Substitutions in a nanobody directed at a type I restriction enzyme R subunit

The target was the R subunit of a type I restriction enzyme, possibly a single domain of it. The site lay mostly on helices and mixed lysines and arginines with several nonpolar side chains.

Target sequence: MQAEKELAVALQEKTPQAALTELFLELKTDQTPAVVERIVADIDAIVRVVRFPGWQQSNQGEREVQKNLRKALLKYKLHKDQLLFDRAYGYIKEYY

Starting nanobody sequence: EVQLVESGGGLVQPGGSLTLSCAASGSTFSIDGMAWYRQAPGKKRELVAGIYGGLSPDYMDSVKGRFTISRDNAKNSVYLQMNSLRAEDTAVYYCTAVYIDDDTGDVTEYWGQGTLVTVSS

Structure prediction before any mutation:
């Protein structure tokens, strides 16, 4: 309920990158604000390359986006944090 | 079954340059990332540079501006151009490759045997 309310507010007021930045800051990863900016930029770039209209309703589309999210997280050694992955993927589904 | 073969190491003077190469063979799937690590005697192994499918390369702070990582996806090869070498760059350099399973997200890491770089006047 709390997370759903926060997501709804973000969708109305924020860019996809701003929403992801807030998520990474909220979860208190071991990353500095400058590194969070880089992580979010990398996620935005790689998702935009692989997404297509309707990808959220396609098993293949979802798998491709998820794999590329894992690549971005792997670069920063965050790929084993399942909560972070699940939350980030939820935001990507909503904004992209 | 994936094998990584490094080459290009050697003895070089401070200020000199070397190019390290690494080819991955035996893979029946796409390699999702490749990286170089190094380990000096008595020290922990550290990530030098990494390149992960479509993302900008990552570098440790002490090599930024001096080292450049690049990848040839068609050859499953990665390169490390090392310029302005310093004594502290002396180490065994290891090539790595990563595969991320499409369904599970499991990460498998592959390691080469290493190539020695010695920077000495």
């Amino acid at each position: 309920m709390q997370a759903e309310k926060e997501l709804a507010v973000a969708l109305q007021e924020k860019t996809p990158q701003a929403a992801l930045t807030e998520l990474f800051l909220e979860l208190k990863t071991d990353q500095t604000p400058a590194v969070v900016e880089r992580i979010v930029a990398d996620i935005d770039a790689i998702v935009r390359v692989v997404r297509f209209p309707g990808w959220q309703q396609s098993n293949q589309g979802e798998r491709e986006v998820q794999k590329n999210l894992r690549k971005a997280l792997l670069k920063y050694k965050l790929h084993k944090d399942q909560l972070l992955f699940d939350r980030a993927y939820g935001y990507i589904k909503e904004y992209y | 079954e994936v094998q990584l073969v490094e080459s290009g190491g050697g003895l070089v003077q401070p200020g000199g340059s070397l190019t390290l190469s690494c080819a991955a063979s035996g893979s029946t799937f796409s390699i999702d990332g490749m990286a170089w690590y190094r380990q000096a005697p008595g020290k922990k192994r550290e990530l030098v540079a990494g390149i992960y499918g479509g993302l900008s390369p990552d570098y440790m702070d002490s090599v930024k501006g001096r080292f450049t990582i690049s990848r040839d996806n068609a050859k499953n090869s990665v390169y490390l151009q090392m310029n302005s070498l310093r004594a502290e760059d002396t180490a065994v350099y290891y090539c790595t490759a990563v595969y991320i399973d499409d369904d599970t997200g499991d990460v498998t890491e592959y390691w080469g045997q290493g190539t020695l770089v010695t920077v000495s006047s």

All structures and changes in binding were computed, not measured. Residues were numbered sequentially along each chain, without an antibody scheme. The starting binder met the target through its three binding loops (CDR1, CDR2 and CDR3) and framework Tyr37. Each mutant was made from the best design so far and compared with it.

D58E in CDR2 was predicted to leave the binder about as sticky toward the target as before. Aspartate and the longer glutamate, which share a charge, both rested against target Lys75. Asp58 was kept.

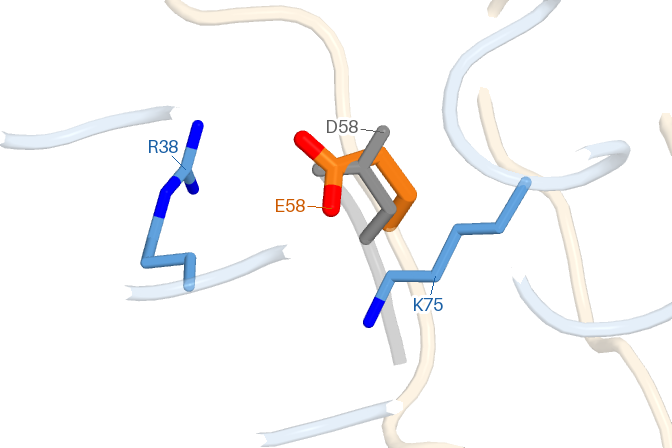
D58E is shown near target Arg38 and Lys75, with the old side chain gray, the new one orange and target residues blue. Only one of the repeated predictions is pictured each time, with dashes for its possible hydrogen bonds; a bond that most other predictions lack is treated as absent in the text.

D58G with I100E strongly disfavored binding in the prediction. Binder Ile100, in CDR3, had lain against target Arg70 and Lys71, with a backbone hydrogen bond to Lys67. The long hydrocarbon stems of these basic residues may suit isoleucine better than glutamate. However, the mutant could not be placed reliably, and it also lacked the Asp58 side chain.

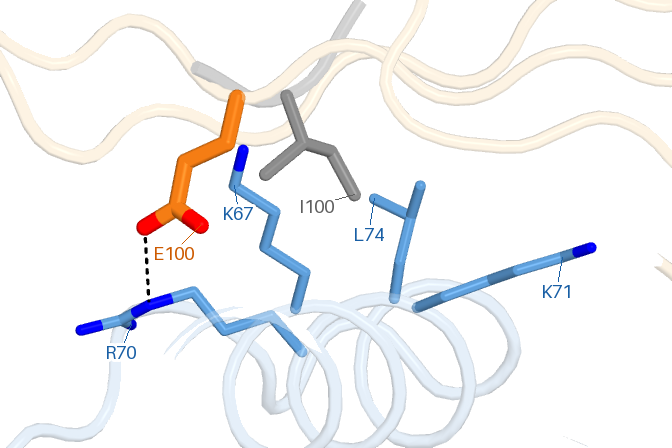
I100E is shown with target Lys67, Arg70, Lys71 and Leu74.

The mutant carrying D32E and G105I was predicted to bind less strongly than the best design so far. Binder Asp32, in CDR1, had formed salt bridges with target Lys67 and Lys71, while Gly105, in CDR3, only grazed target Arg70. No dependable arrangement emerged to show which substitution was responsible.

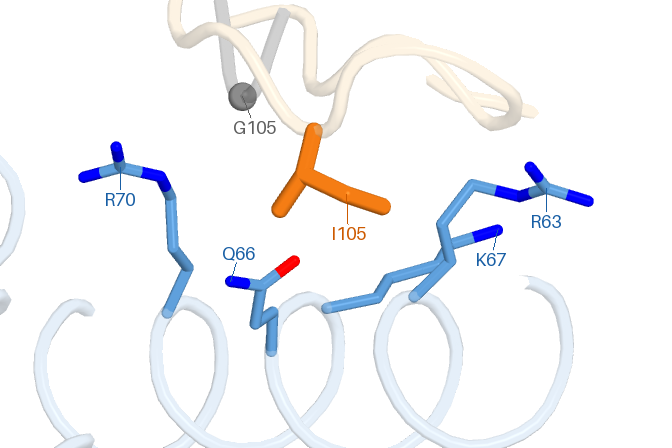
G105I is shown with target Arg63, Gln66, Lys67 and Arg70.

With G54I and G105L, predicted binding improved. In CDR2, Ile54 reached target Ile46 and Val49, where glycine had made no lasting contact. Binder Leu105 settled against target Gln66, Lys67 and Phe85 and made a backbone hydrogen bond to Arg70. Binder Ile100 also came to rest on target Lys67, and binder Val107 on target Arg70. Burial of more nonpolar surface probably helped, although the substitutions were not separated here. Both were carried forward.

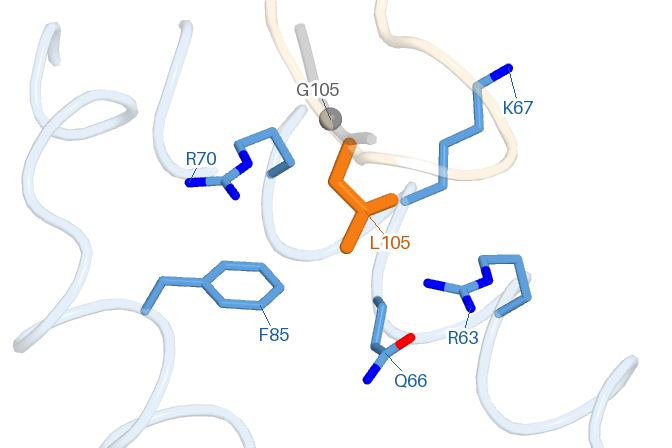
G105L is shown with target Gln66, Lys67, Arg70 and Phe85.

For Y52F with G53L, the predicted outcome was a large loss of affinity. In CDR2, Tyr52 had leaned on target Leu74 and Lys75, and Gly53 had just brushed target Lys71. Leucine might have crowded the loop, but the modelled complex was too uncertain to tell.

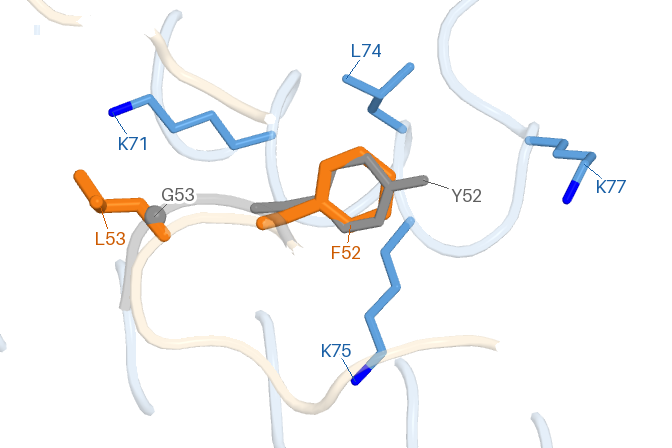
Y52F and G53L are shown with target Lys71, Leu74, Lys75 and Lys77.

V98L with L105N, both in CDR3, was expected to lower affinity sharply. Leu98 touched target Leu74, as valine had. Binder Asn105 kept the backbone bond to target Arg70 and hydrogen-bonded to Gln66, but gave up Lys67 and Phe85. Binder Ile54 also parted from target Ile46. A new polar bond may have been a poor exchange for nonpolar packing, though extra bulk at position 98 could also have mattered.

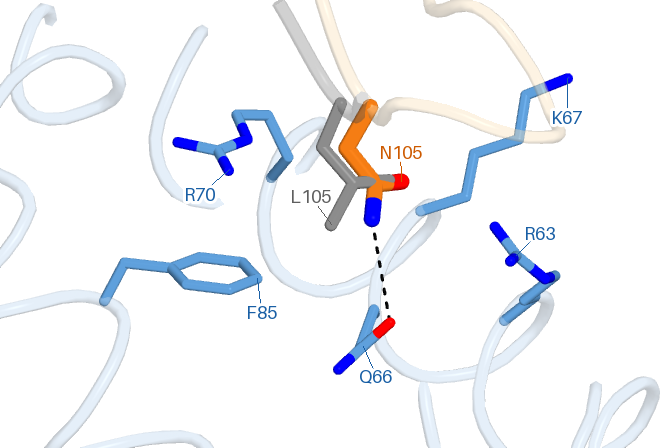
L105N is shown with target Gln66, Lys67, Arg70 and Phe85.

D58E, now in the design containing Ile54 and Leu105, made the modelled binder neither appreciably more nor less sticky. Glutamate stayed against target Lys75 and added a salt bridge to Lys77. Such ion pairs often yield little, since both charges must shed water to form them. Asp58 again remained.

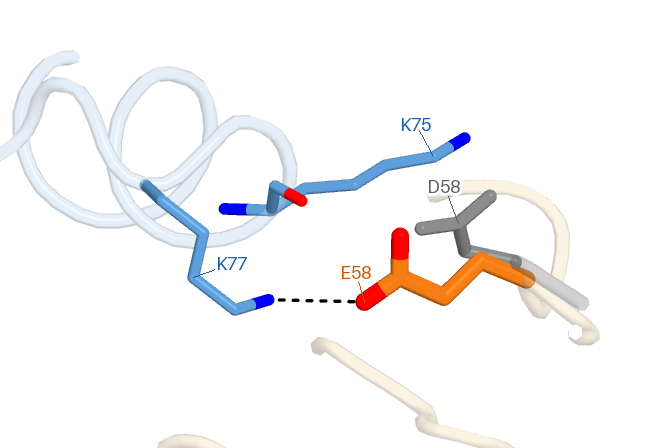
D58E is shown with target Lys75 and Lys77.

Y52F alone was computed to disfavor binding. Phenylalanine met target Leu74 and Lys75 just as tyrosine had, so the contacts did not explain the loss. Because only the hydroxyl was removed, that group evidently contributed something beyond the packing of the ring.

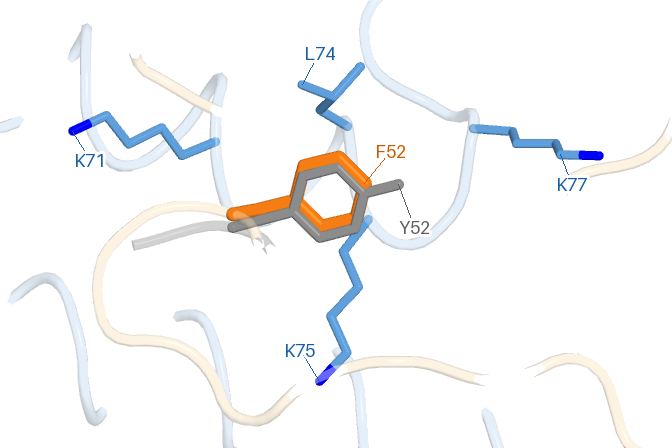
Y52F is shown with target Lys71, Leu74, Lys75 and Lys77.

The mutant with D32Y and S56Q was predicted to bind far less strongly. Binder Tyr32 lay against target Lys71 and Leu74 and hydrogen-bonded to the Lys71 backbone, but the salt bridges of aspartate were gone. Gln56, in CDR2, preserved the backbone bond to target Lys75. Binder Ile100 lost its hold on target Lys67 and Arg70, suggesting that the cost included a disturbed CDR3 as well as the missing charge.

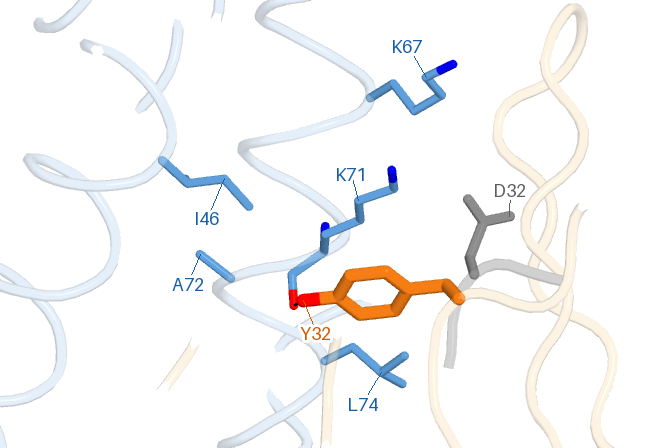
D32Y is shown with target Lys67, Lys71 and Leu74.

With V98A, computed binding improved on the best design so far. Alanine still reached target Leu74, and binder Tyr52 gained a hydrogen bond to target Lys77. The smaller side chain may have let the surfaces seat more closely, consistent with the poor result of the mutant containing Leu98. V98A was carried forward.

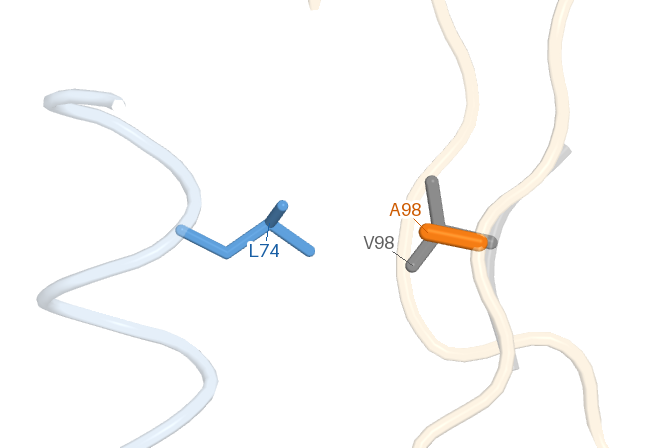
V98A is shown with target Leu74.

For D32Q with L105W, the prediction was a large fall in affinity. Neutral Gln32 stayed beside target Lys67 and Lys71, but offered only a hydrogen bond to Lys71 in place of the salt bridges. Binder Trp105 spread over target Arg63, Gln66, Lys67 and Arg70, losing Phe85 and the backbone bond to Arg70. Binder Tyr52 lost its bond to target Lys77, and binder Ile100 left target Lys67. Lost charge, excess bulk or both could have been responsible.

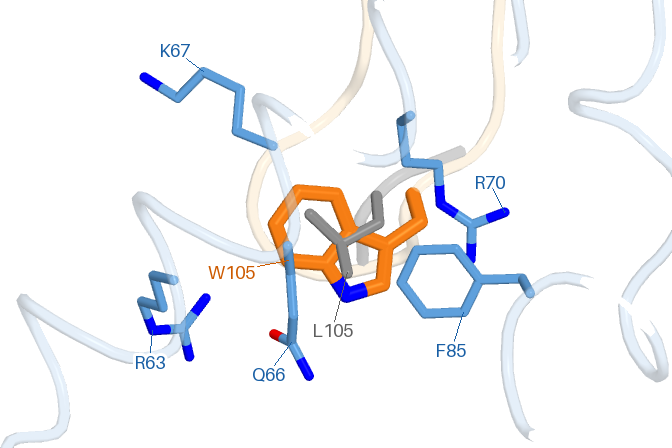
L105W is shown with target Arg63, Gln66, Lys67, Arg70 and Phe85.

V107E in CDR3 was expected to reduce affinity greatly. Valine had touched target Arg70 and His79, whereas glutamate kept only His79 and formed no salt bridge with the arginine. Hydrogen bonds from binder Tyr52 to target Lys77 and from binder Ile100 to target Lys67 disappeared, although binder Asp102 gained contact with that latter lysine. The position appeared to need nonpolar packing more than a complementary charge.

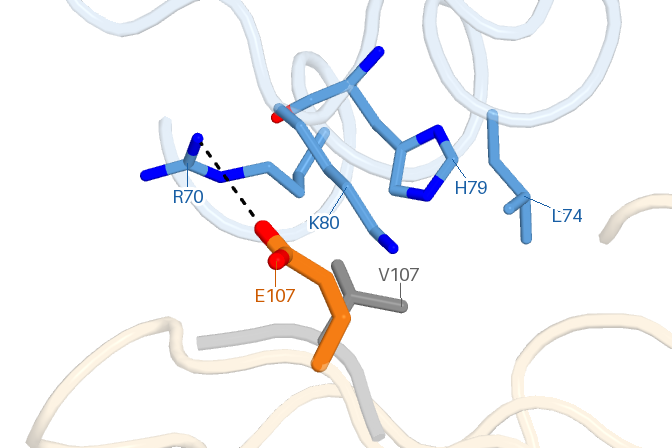
V107E is shown with target Arg70, Leu74, His79 and Lys80.

I31P with I54G was predicted to make the binder stickier. Neither isoleucine nor proline at CDR1 position 31 made sustained contact, and the return to Gly54 gave up target Ile46 and Val49. Binder Gly53 gained a backbone hydrogen bond to target Lys71, while binder Asp32 lost that lysine and binder Ile100 lost its backbone bond to target Lys67. These contacts did not readily explain the gain, which might have come from altered loop shape. Both substitutions were carried forward.

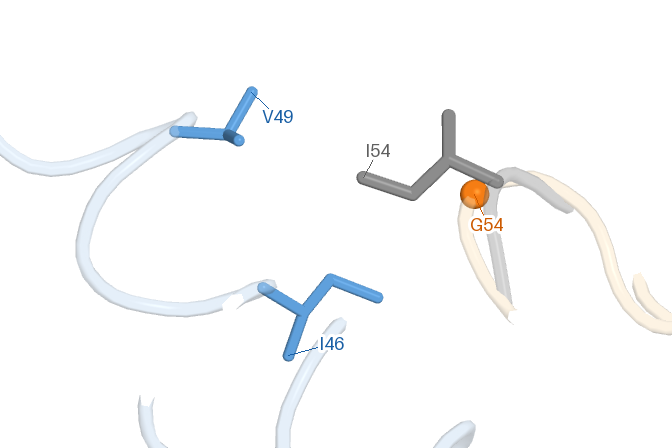
I54G is shown with target Ile46 and Val49.

Y52D with L55I, both in CDR2, heavily disfavored modelled binding. Asp52 scarcely reached target Lys71 and lost the contacts of tyrosine with Leu74, Lys75 and Lys77. Binder Ile55 kept target Asp42, Ile46 and Lys75 but, unlike leucine, missed Lys71 and Ala72. Elsewhere, binder Asp58 gained a salt bridge to target Arg38, but binder Tyr37 and Gly53 lost their hydrogen bonds and Leu105 left target Phe85. The whole interface seemed to have shifted.

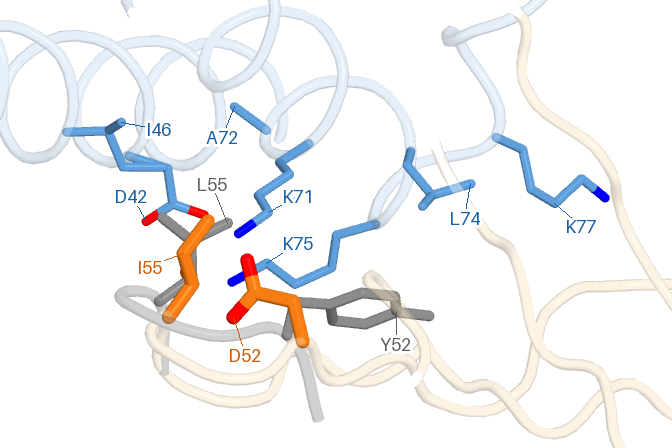
L55I and Y52D are shown with target Asp42, Ile46, Lys71, Ala72, Leu74, Lys75 and Lys77.

The mutant with I100D and V107Y was predicted to bind much more weakly. Binder Ile100 had covered target Lys67, Arg70 and Lys71, and binder Val107 had met target Arg70 and His79. No trustworthy placement was obtained, but the result agreed with the earlier losses on replacing these aliphatic side chains.

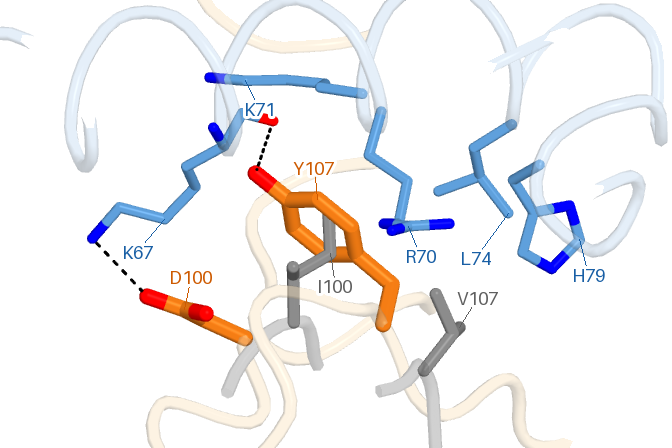
V107Y and I100D are shown with target Lys67, Arg70, Lys71 and His79.

With L55W, predicted binding deteriorated markedly. Tryptophan retained target Asp42, Ile46, Lys71 and Ala72 and hydrogen-bonded to the Asp42 backbone, but lost Lys75. Binder Gly53 and Ser56 lost their hydrogen bonds to target Lys71 and Lys75, respectively, although binder Asp32 regained its salt bridge to target Lys71. The large ring probably displaced the surrounding loop.

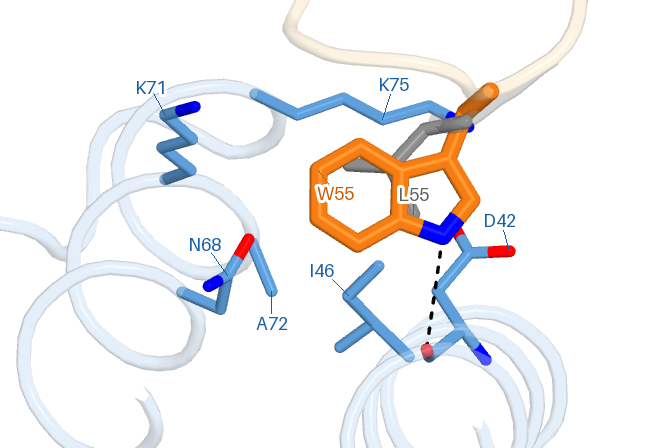
L55W is shown with target Asp42, Ile46, Lys71, Ala72 and Lys75.

For L55K with I100Q, the computed outcome was a severe loss of affinity. The mutant had no well-defined position on the target, so its contacts were unknown. Both substitutions put polar groups where nonpolar side chains had packed, and binder Lys55 might also have been repelled by target Lys71 and Lys75.

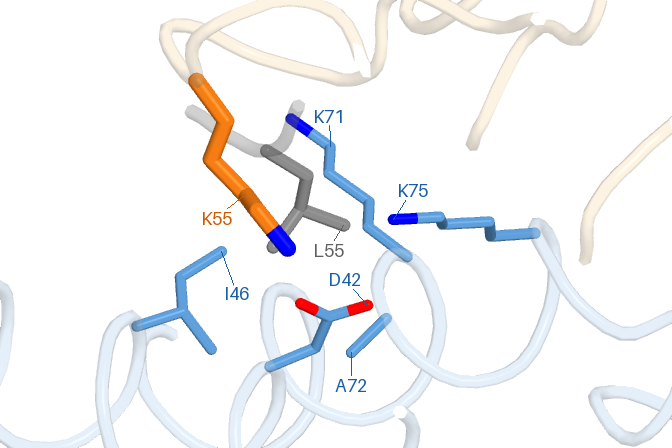
L55K is shown with target Asp42, Ile46, Lys71, Ala72 and Lys75.

The best design overall differed from the start by I31P, V98A and G105L. It was predicted to bind far better than the starting nanobody, and its interface was modelled with moderate confidence.

Final sequence: EVQLVESGGGLVQPGGSLTLSCAASGSTFSPDGMAWYRQAPGKKRELVAGIYGGLSPDYMDSVKGRFTISRDNAKNSVYLQMNSLRAEDTAVYYCTAAYIDDDTLDVTEYWGQGTLVTVSS

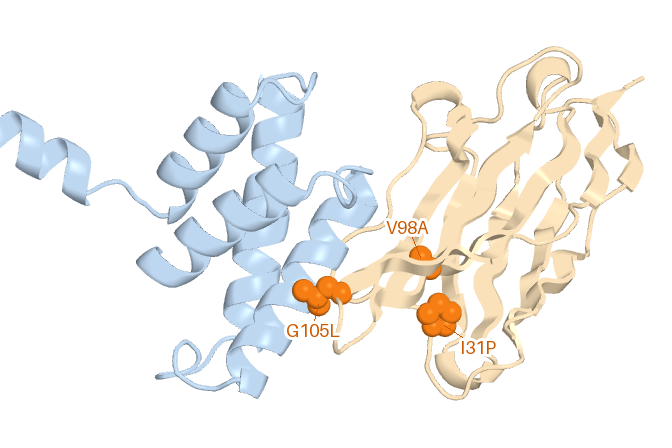
The final complex is shown with the target pale blue, the binder pale orange and the side chains changed from the start as orange spheres.

Overall, the predictions favored medium-sized aliphatic side chains laid along the target's lysine and arginine stems and nonpolar patches. Binder Leu55 sat by target Ile46, Ala72 and Lys75, binder Ile100 across target Lys67, Arg70 and Lys71, binder Leu105 against target Phe85, and binder Val107 by target Arg70 and His79. On the binder they also favored tyrosine with its hydroxyl at position 52, a small residue at 98, and a CDR2 shape that preserved the hydrogen bonds of Gly53 and Ser56. Pro31 and Gly54 were supported only as a pair. Binder Asp32 and Asp102 supplied salt bridges to target Lys67, while either acid served at position 58. The predictions argued against tryptophan at 55 and glutamate at 107 and, from paired substitutions only, against replacing Asp32, Ile100 or Leu105. Although the site was basic, they gave no support to trading nonpolar packing for more negative charge.